Side-chain replacements in a nanobody against a DUF2624 protein

The target is a DUF2624 domain-containing protein from Bacillaceae.

Target sequence: MKILTMNIYQQIINQKLKTLTPDDLMKYGKQYDIYVSKQQATNVLKLIRKNKNINIFNPDEKNQLLREIARVTSPEVARKLNQLFIKFTS

Starting nanobody, numbered sequentially along its chain: AVQLQASGGGFVQPGGSLRLSCAASGFIKFLFQIGWFRQAPGKEREFVSAIVWDSGITYYADSVKGRFTISRDNSKNTVYLQMNSLRAEDTATYYCAARSLLRRNLGRYDYWGQGTQVTVSS

The predicted pose of the binder on its target:
Amino acid sequence: MKILTMNIYQQIINQKLKTLTPDDLMKYGKQYDIYVSKQQATNVLKLIRKNKNINIFNPDEKNQLLREIARVTSPEVARKLNQLFIKFTS
Amino acid sequence: AVQLQASGGGFVQPGGSLRLSCAASGFIKFLFQIGWFRQAPGKEREFVSAIVWDSGITYYADSVKGRFTISRDNSKNTVYLQMNSLRAEDTATYYCAARSLLRRNLGRYDYWGQGTQVTVSS
Repeated sequence: MKILTMNIYQQIINQKLKTLTPDDLMKYGKQYDIYVSKQQATNVLKLIRKNKNINIFNPDEKNQLLREIARVTSPEVARKLNQLFIKFTS
Repeated sequence: AVQLQASGGGFVQPGGSLRLSCAASGFIKFLFQIGWFRQAPGKEREFVSAIVWDSGITYYADSVKGRFTISRDNSKNTVYLQMNSLRAEDTATYYCAARSLLRRNLGRYDYWGQGTQVTVSS
């Protein structure tokens, strides 16, 4: 039952991520004191959509995605995203 | 920061109806679920109902199925609990709460509003 429920929530989130705009991502980032340019937000969305099957609960896969995000944004952005992930999954 | 405010409680006779509101702000809606809980004096807090904000998927405790309806209005950032066919045992302080959909423990809510009192008495 819990495994099926997590799949449903992951599907809901993944479906929403397909429709987010760079401006949406910038707005959500501001809520959590994460500031990115429109080009950086565009590049992050490209990475997320290219890696749509990633399991963010697998530490190796999560850390690989965060390294790619750091490359197109900054180490500070990636560090803050990791802190936000911990907050939302704990 | 996530902020939650429950309102709409009151006194009502058995068989009556009330509509509770939960004004919610400061969160990314597609990542969160809003739930209603209640606590009567001397009892443990219990789950009543929940809605996954963006998708509209709903959950109900067995004791309220068919009588209570949860809904939301995205334009007003508000979740509603329509309570019909109220009974004395529905008397409690009602709280709305929020949790991240990414939280592995599906029963634990991290953000809690102040409660609103519902009293069902003849």

All structures and binding outcomes here are computed predictions, not laboratory measurements.

Round 1. Problem: The starting design is the first baseline, and its CDR1 residue Leu31 rests against target Ile13 and Phe88. If Leu31Val is the only difference, does predicted binding stay the same? Solution: No, it falls sharply, and leucine stays. The variant has no reliable pose. Valine is shorter and branches closer to the backbone, so it probably cannot span these two hydrophobic target residues.

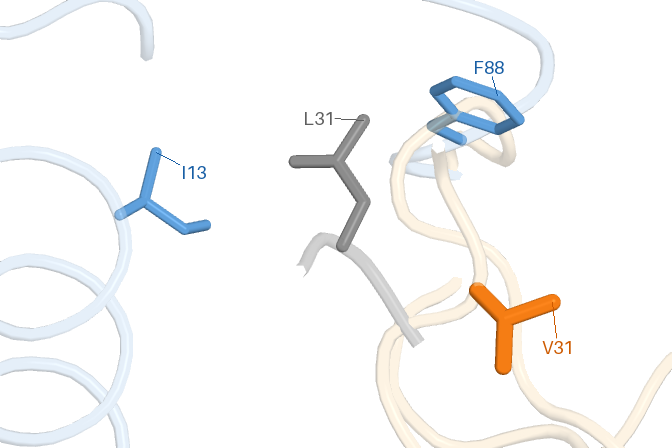
Leu31Val laid onto the baseline pose, with the old side chain gray, the new one orange, and target Ile13 and Phe88 blue. The close-ups each come from a single predicted structure, whose polar contacts are dashed; the description keeps to bonds found in a majority of the models.

Round 2. Problem: Binder Ile28 in CDR1 lies against target Tyr28 and Tyr32. Is the Ile28Glu version a better binder than the baseline? Solution: No, it is predicted to be far poorer and is dropped. Its placement on the target is uncertain. A likely reason is that glutamate's charge is costly to bury against aromatic rings.

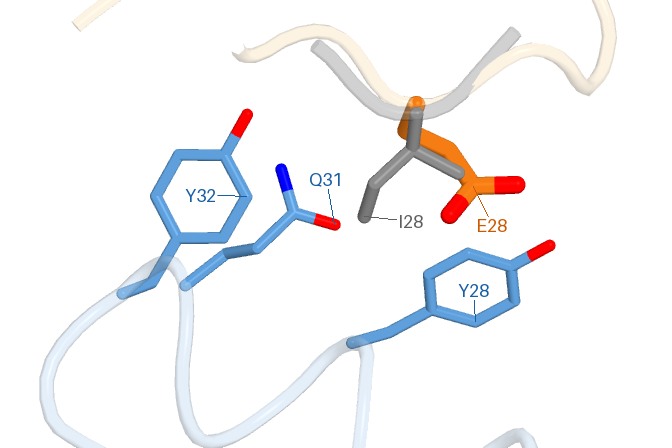
Ile28Glu laid onto the baseline pose, beside target Tyr28, Gln31 and Tyr32.

Round 3. Problem: Binder Gly56 in CDR2 makes no lasting contact with the target. Does Gly56Asp compromise binding? Solution: It does not; predicted binding strengthens, and this becomes the baseline. Aspartate also finds no steady partner, while binder Ser55 loses its packing with target Ile12, as does binder Leu106 with target Tyr9. The contacts do not explain the gain.

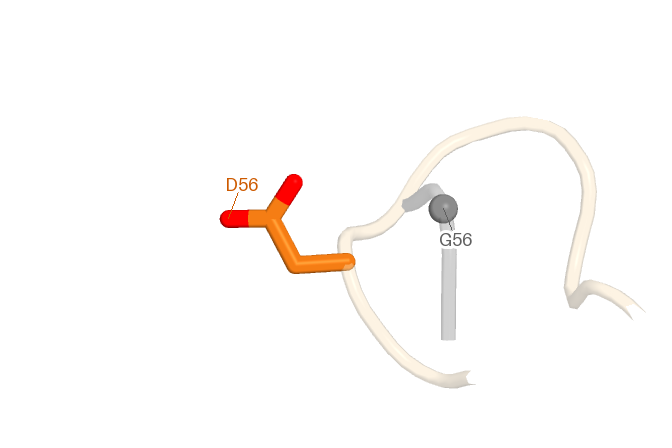
Gly56Asp, with no target residue near enough to draw.

Round 4. Problem: Binder Leu101 in CDR3 sits against target Tyr9 and Ile13. With Leu101Tyr as the only change, does predicted binding hold steady? Solution: No, it drops steeply, and the baseline stands. No dependable pose emerges. The two target residues lie one helical turn apart, and the space beside them may suit leucine better than a long, rigid ring.

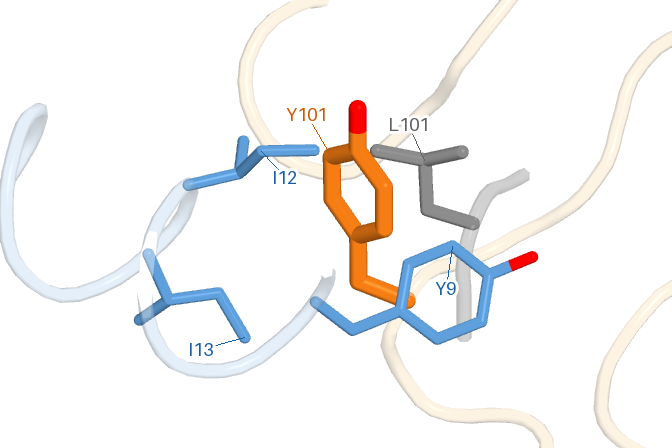
Leu101Tyr with target Tyr9, Ile12 and Ile13.

Round 5. Problem: Leu101Trp replaces the same binder leucine, which touches target Tyr9 and Ile13. Does this version bind better than the baseline? Solution: No, it is predicted to bind much more poorly and is discarded. It cannot be placed with confidence. Tryptophan offers plenty of hydrophobic surface, which suggests that size and shape are the difficulty here.

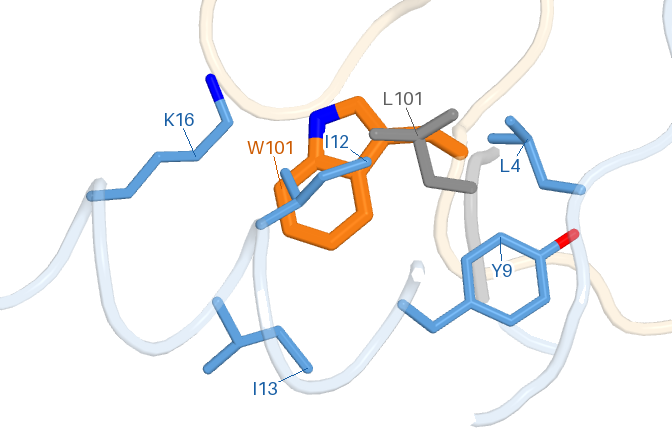
Leu101Trp among target Leu4, Tyr9, Ile12, Ile13 and Lys16.

Round 6. Problem: Binder Ser100 in CDR3 leans on target Phe88 and hydrogen-bonds to its backbone. Does Ser100Pro compromise binding? Solution: No, it strengthens predicted binding and joins Gly56Asp in the baseline. Proline gives up the hydrogen bond but keeps the packing. Binder Leu102 trades target Phe88 and Thr89 for Tyr9 and Gln10, binder Ser55 regains target Ile12, and binder Leu106 leaves target Thr5. Proline restricts the backbone and may hold CDR3 in a favorable shape.

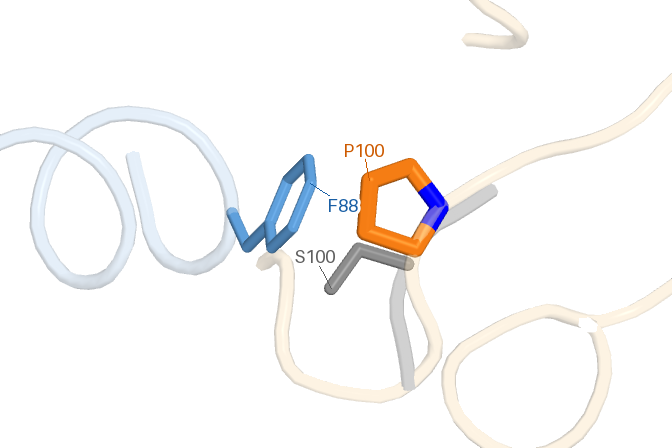
Ser100Pro beside target Phe88.

Round 7. Problem: Binder Arg103 in CDR3 hydrogen-bonds to the backbone of target Lys87 and Ser90, rests on Ser90, and pairs backbone to backbone with target Phe88. If Arg103Ala is the sole difference, is predicted binding unchanged? Solution: No, it decreases greatly, so arginine stays. The pose becomes uncertain. Alanine could still pair through its backbone, so the loss probably reflects the missing side-chain hold on the end of the target chain.

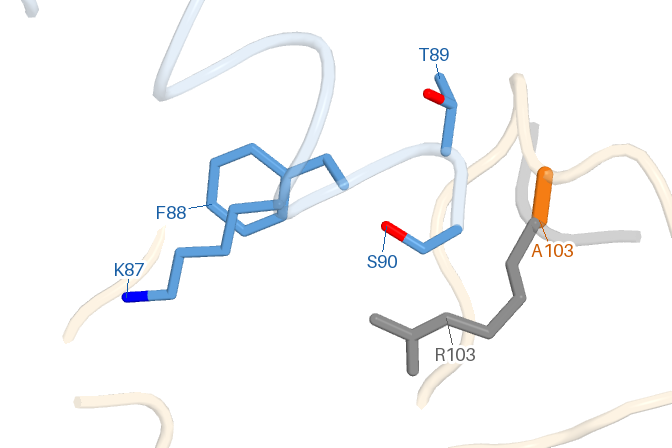
Arg103Ala with target Lys87, Phe88, Thr89 and Ser90.

Round 8. Problem: Binder Asn105 in CDR3 has no regular partner on the target. Is the Asn105Arg version a better binder than the baseline? Solution: No, they are predicted to be on par, and asparagine is kept. The new arginine only grazes target Ser90. Binder Arg104 gains packing with target Phe57, while binder Arg108 loses its hydrogen bond to target Ser90. These changes may be minor or may cancel.

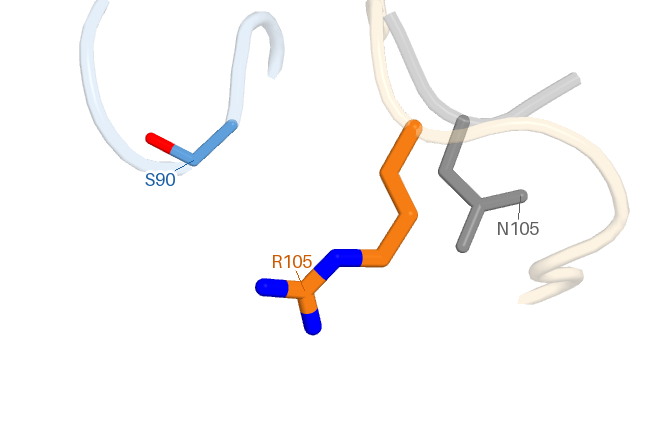
Asn105Arg near target Ser90.

Round 9. Problem: Binder Val52 in CDR2 presses against target Tyr9. Does Val52Trp compromise binding? Solution: Yes, predicted binding suffers severely, and valine stays. No trustworthy pose is found. The large indole plausibly crowds target Tyr9, which several binder side chains already surround.

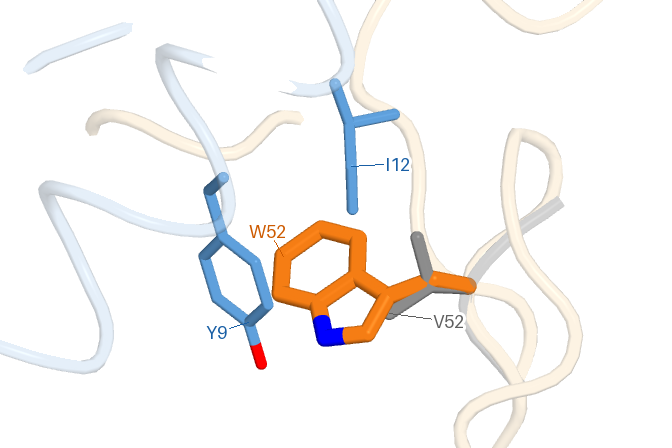
Val52Trp laid onto the baseline pose, beside target Tyr9 and Ile12.

Round 10. Problem: Binder Phe32 in CDR1 meets target Phe88. With only Phe32Met changed, does predicted binding remain the same? Solution: No, it decreases, and the replacement is dropped. Methionine still reaches target Phe88, and binder Ile57 gains packing with target Ile12. A flexible chain probably matches the target's ring less well than another aromatic ring does.

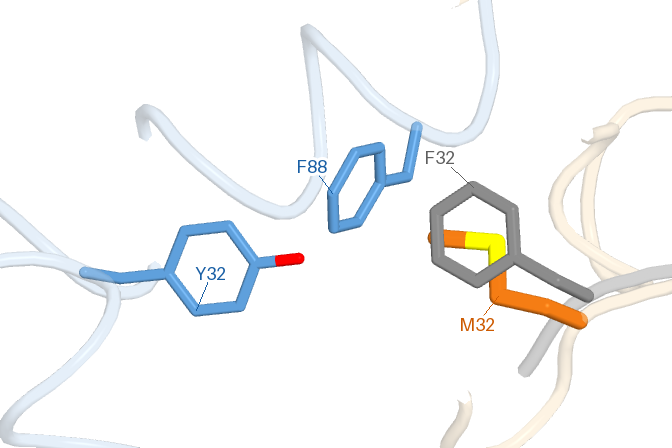
Phe32Met with target Tyr32 and Phe88.

Round 11. Problem: In the baseline, now carrying Pro100, binder Leu101 still contacts target Tyr9 and Ile13. Does Leu101Tyr make a better binder in this setting? Solution: No, the prediction is again far poorer, and leucine remains. As in round 4, there is no reliable pose, so the neighboring proline does not appear to make room for tyrosine.

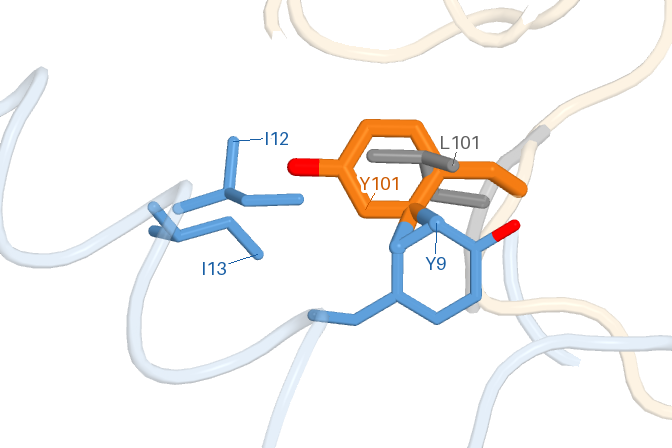
Leu101Tyr beside target Tyr9, Ile12 and Ile13.

Round 12. Problem: Binder Phe30 in CDR1 nestles among target Ile13, Lys16, Leu17, Leu20 and Tyr28. Does Phe30Glu compromise binding? Solution: Yes, the predicted loss is large, and phenylalanine stays. Glutamate merely brushes target Lys16, and binder Asp54 loses its salt bridge to that lysine. Despite the nearby positive charge, this mostly hydrophobic patch seems to need a large nonpolar group.

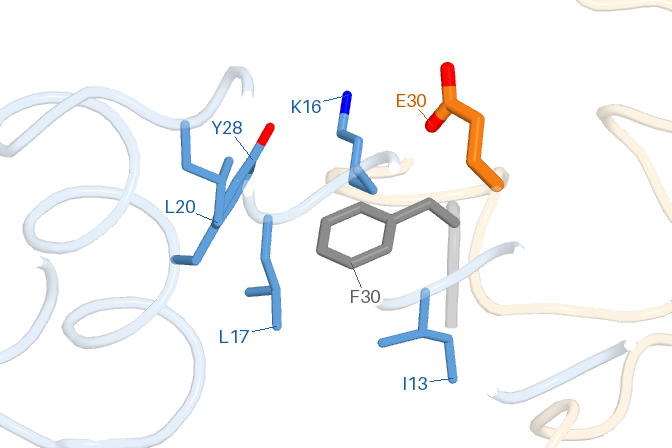
Phe30Glu among target Ile13, Lys16, Leu17, Leu20 and Tyr28.

Round 13. Problem: Binder Ile28 still lies against target Tyr28 and Tyr32. If Ile28Asn is the only difference, does predicted binding stay level? Solution: No, it falls a long way, and isoleucine is retained. Asparagine touches target Tyr28 and Gln31 and hydrogen-bonds to the latter, but leaves Tyr32. Binder Phe30, Leu31 and Val52 lose packing with target Leu17, Phe88 and Tyr9, respectively. Taken with round 2, this suggests that polar side chains suit the position poorly, charged or not.

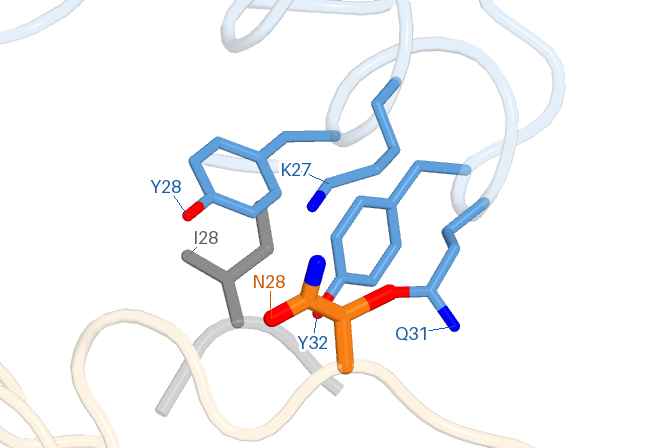
Ile28Asn with target Lys27, Tyr28, Gln31 and Tyr32.

Round 14. Problem: Binder Ile57 in CDR2 only skims target Ile8 and Ile12. Is the Ile57Leu version a better binder than the baseline? Solution: No, predicted binding is comparable, and the baseline stands. Leucine settles against target Tyr9 and binder Val52 gains target Ile12, while binder Phe30 loses target Leu17 and binder Leu102 loses target Phe57. Exchanging such similar side chains seems to redistribute packing without improving it.

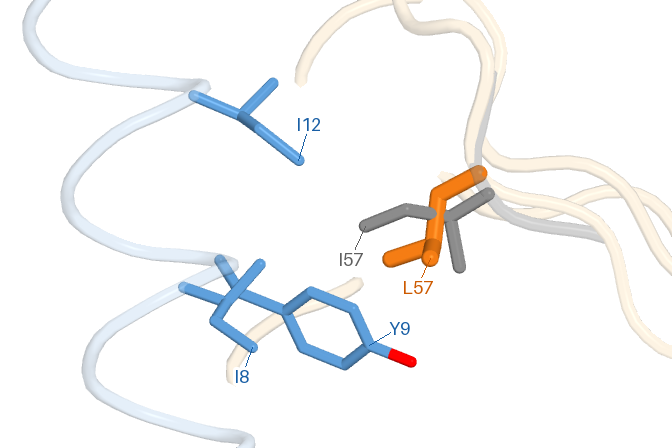
Ile57Leu with target Ile8, Tyr9 and Ile12.

Round 15. Problem: Leu101Phe places a phenyl ring where the binder's CDR3 leucine meets target Tyr9 and Ile13. Does it compromise binding? Solution: Yes, predicted binding is far weaker, and leucine stays. The ring contacts target Tyr9 and Ile12, and the residue's backbone hydrogen-bonds to Tyr9, but the nanobody shifts. Binder Phe47 picks up target Met1, while binder Phe30 and Leu31 lose target Leu17 and Ile13, respectively, and binder Gln33 loses its hydrogen bond to target Tyr9. All three aromatics fare badly here, which points to their bulk or shape.

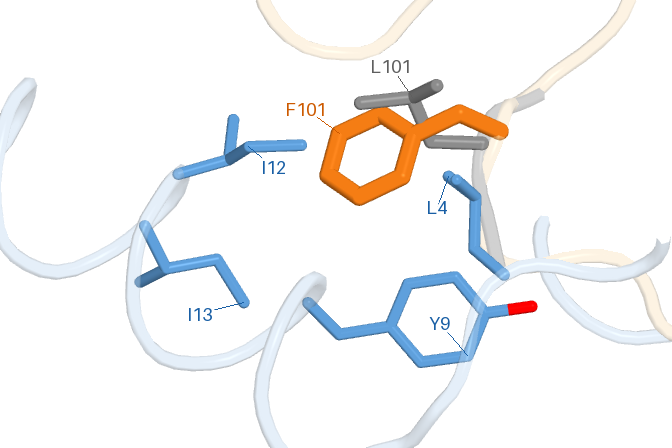
Leu101Phe among target Leu4, Tyr9, Ile12 and Ile13.

Round 16. Problem: Binder Arg108 in CDR3 hydrogen-bonds to the backbone of target Ser90. With Arg108Lys as the sole change, does predicted binding remain the same? Solution: Yes, roughly, so the baseline is kept. Lysine makes only glancing contact with target Ser90, and the salt bridge from binder Asp54 to target Lys16 disappears. Neither polar link appears essential.

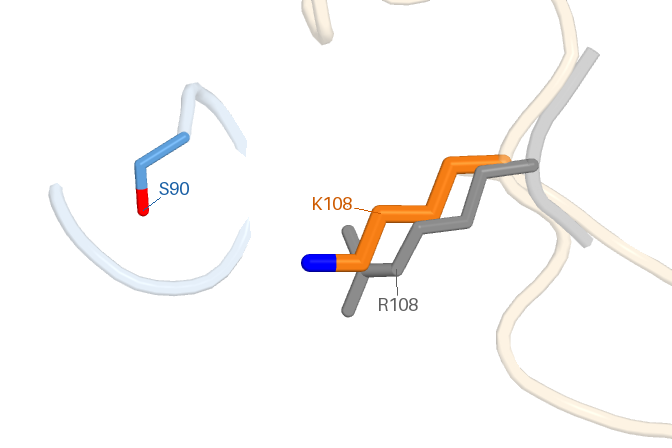
Arg108Lys near target Ser90.

Round 17. Problem: Binder Asp54 in CDR2 forms a salt bridge with target Lys16. Is the Asp54Ala version a better binder than the baseline? Solution: Yes, it is predicted to be better and becomes the baseline. Alanine lightly touches target Ile12, and binder Arg104 gains packing with target Phe57. The salt bridge may not repay the cost of stripping water from aspartate, though the contacts leave the cause unsettled.

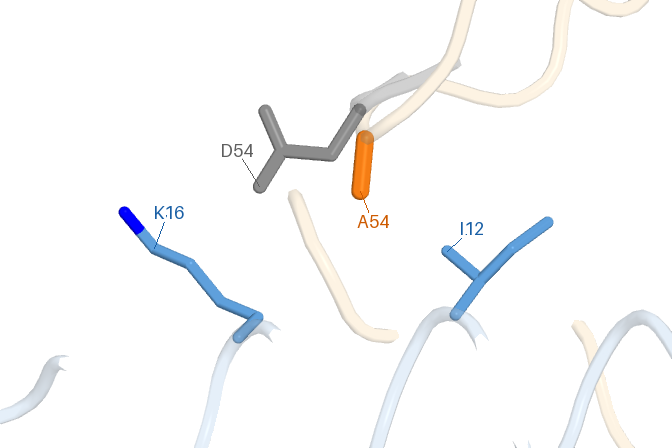
Asp54Ala with target Ile12 and Lys16.

Round 18. Problem: In the baseline with Ala54, binder Arg103 still hydrogen-bonds to the backbone of target Lys87, Phe88 and Ser90, and lies against Ser90. Does Arg103Ala compromise binding here? Solution: Yes, predicted binding drops heavily, and arginine is retained. As in round 7, the variant cannot be placed reliably, which supports the idea that this side chain anchors CDR3.

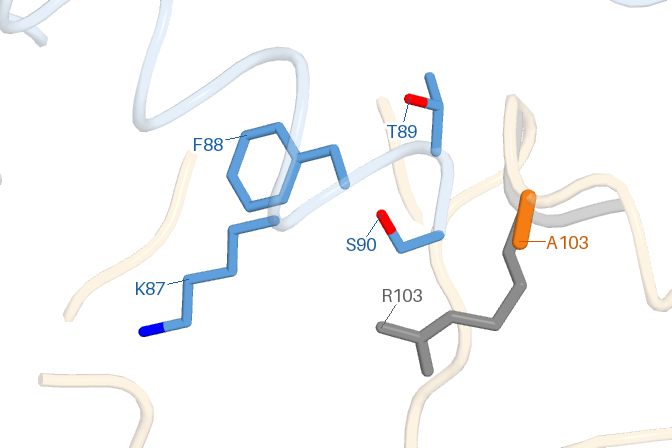
Arg103Ala beside target Lys87, Phe88, Thr89 and Ser90.

Round 19. Problem: Binder Asn105 still lacks a steady target contact. If Asn105Arg is the only difference from the present baseline, does predicted binding stay the same? Solution: Yes, about the same, and the replacement is not adopted. Arginine finds no lasting partner, and binder Arg108 again loses its hydrogen bond to target Ser90. Binder position 105 seems to contribute little with either side chain.

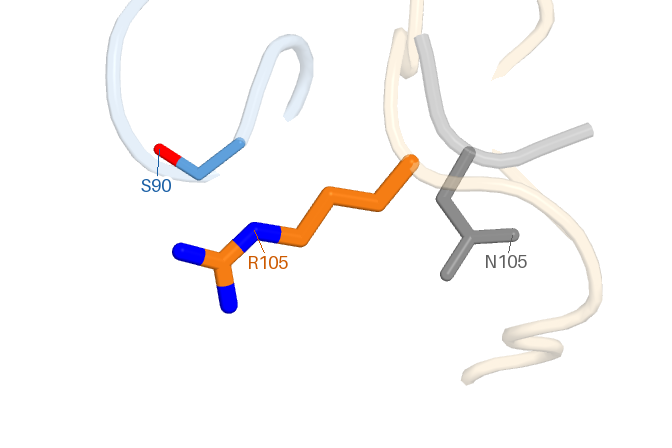
Asn105Arg with target Ser90.

The best design overall is Asp54Ala+Gly56Asp+Ser100Pro. It is predicted to bind far better than the starting nanobody, and its interface is modelled with confidence.

Final sequence: AVQLQASGGGFVQPGGSLRLSCAASGFIKFLFQIGWFRQAPGKEREFVSAIVWASDITYYADSVKGRFTISRDNSKNTVYLQMNSLRAEDTATYYCAARPLLRRNLGRYDYWGQGTQVTVSS

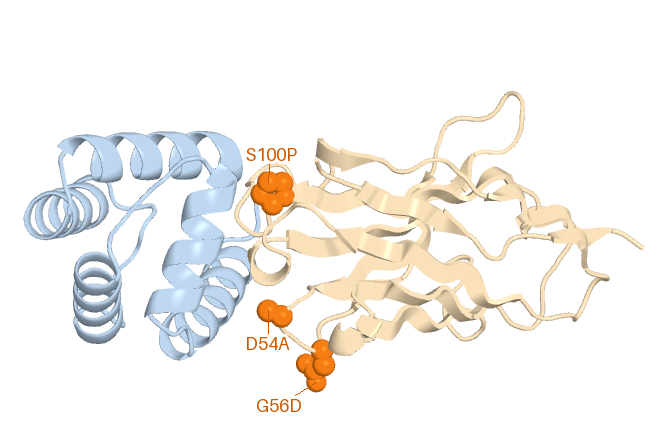
The whole final complex, with the target pale blue, the binder pale orange, and the side chains of Asp54Ala+Gly56Asp+Ser100Pro as orange spheres.

Against this target, the predictions favor a closely fitted hydrophobic surface. In the binder's CDR1, that means nonpolar Ile28 against target Tyr28 and Tyr32, the ring of Phe30 among target Lys16, Leu17 and Tyr28, the full reach of Leu31 to target Ile13 and Phe88, and aromatic Phe32 on target Phe88.

In the binder's CDR3, they favor Pro100 on target Phe88, aliphatic Leu101 on target Tyr9 and Ile13, and Arg103 hydrogen-bonding to the backbone at the end of the target chain. In CDR2, they favor compact Val52 on target Tyr9, together with binder Ala54 and Asp56, whose benefits are harder to trace. Binder Tyr59 and Leu102 also engage target Tyr9, but no replacement tests them.

The predictions argue against polar side chains at binder positions 28 and 30, shorter ones at 31 and 103, methionine at 32, and bulky aromatics at 52 and 101. The hydrogen bonds from binder positions 100 and 108 and the salt bridge from 54 appear dispensable, whereas the hydrophobic fit and the Arg103 side chain are the features to preserve.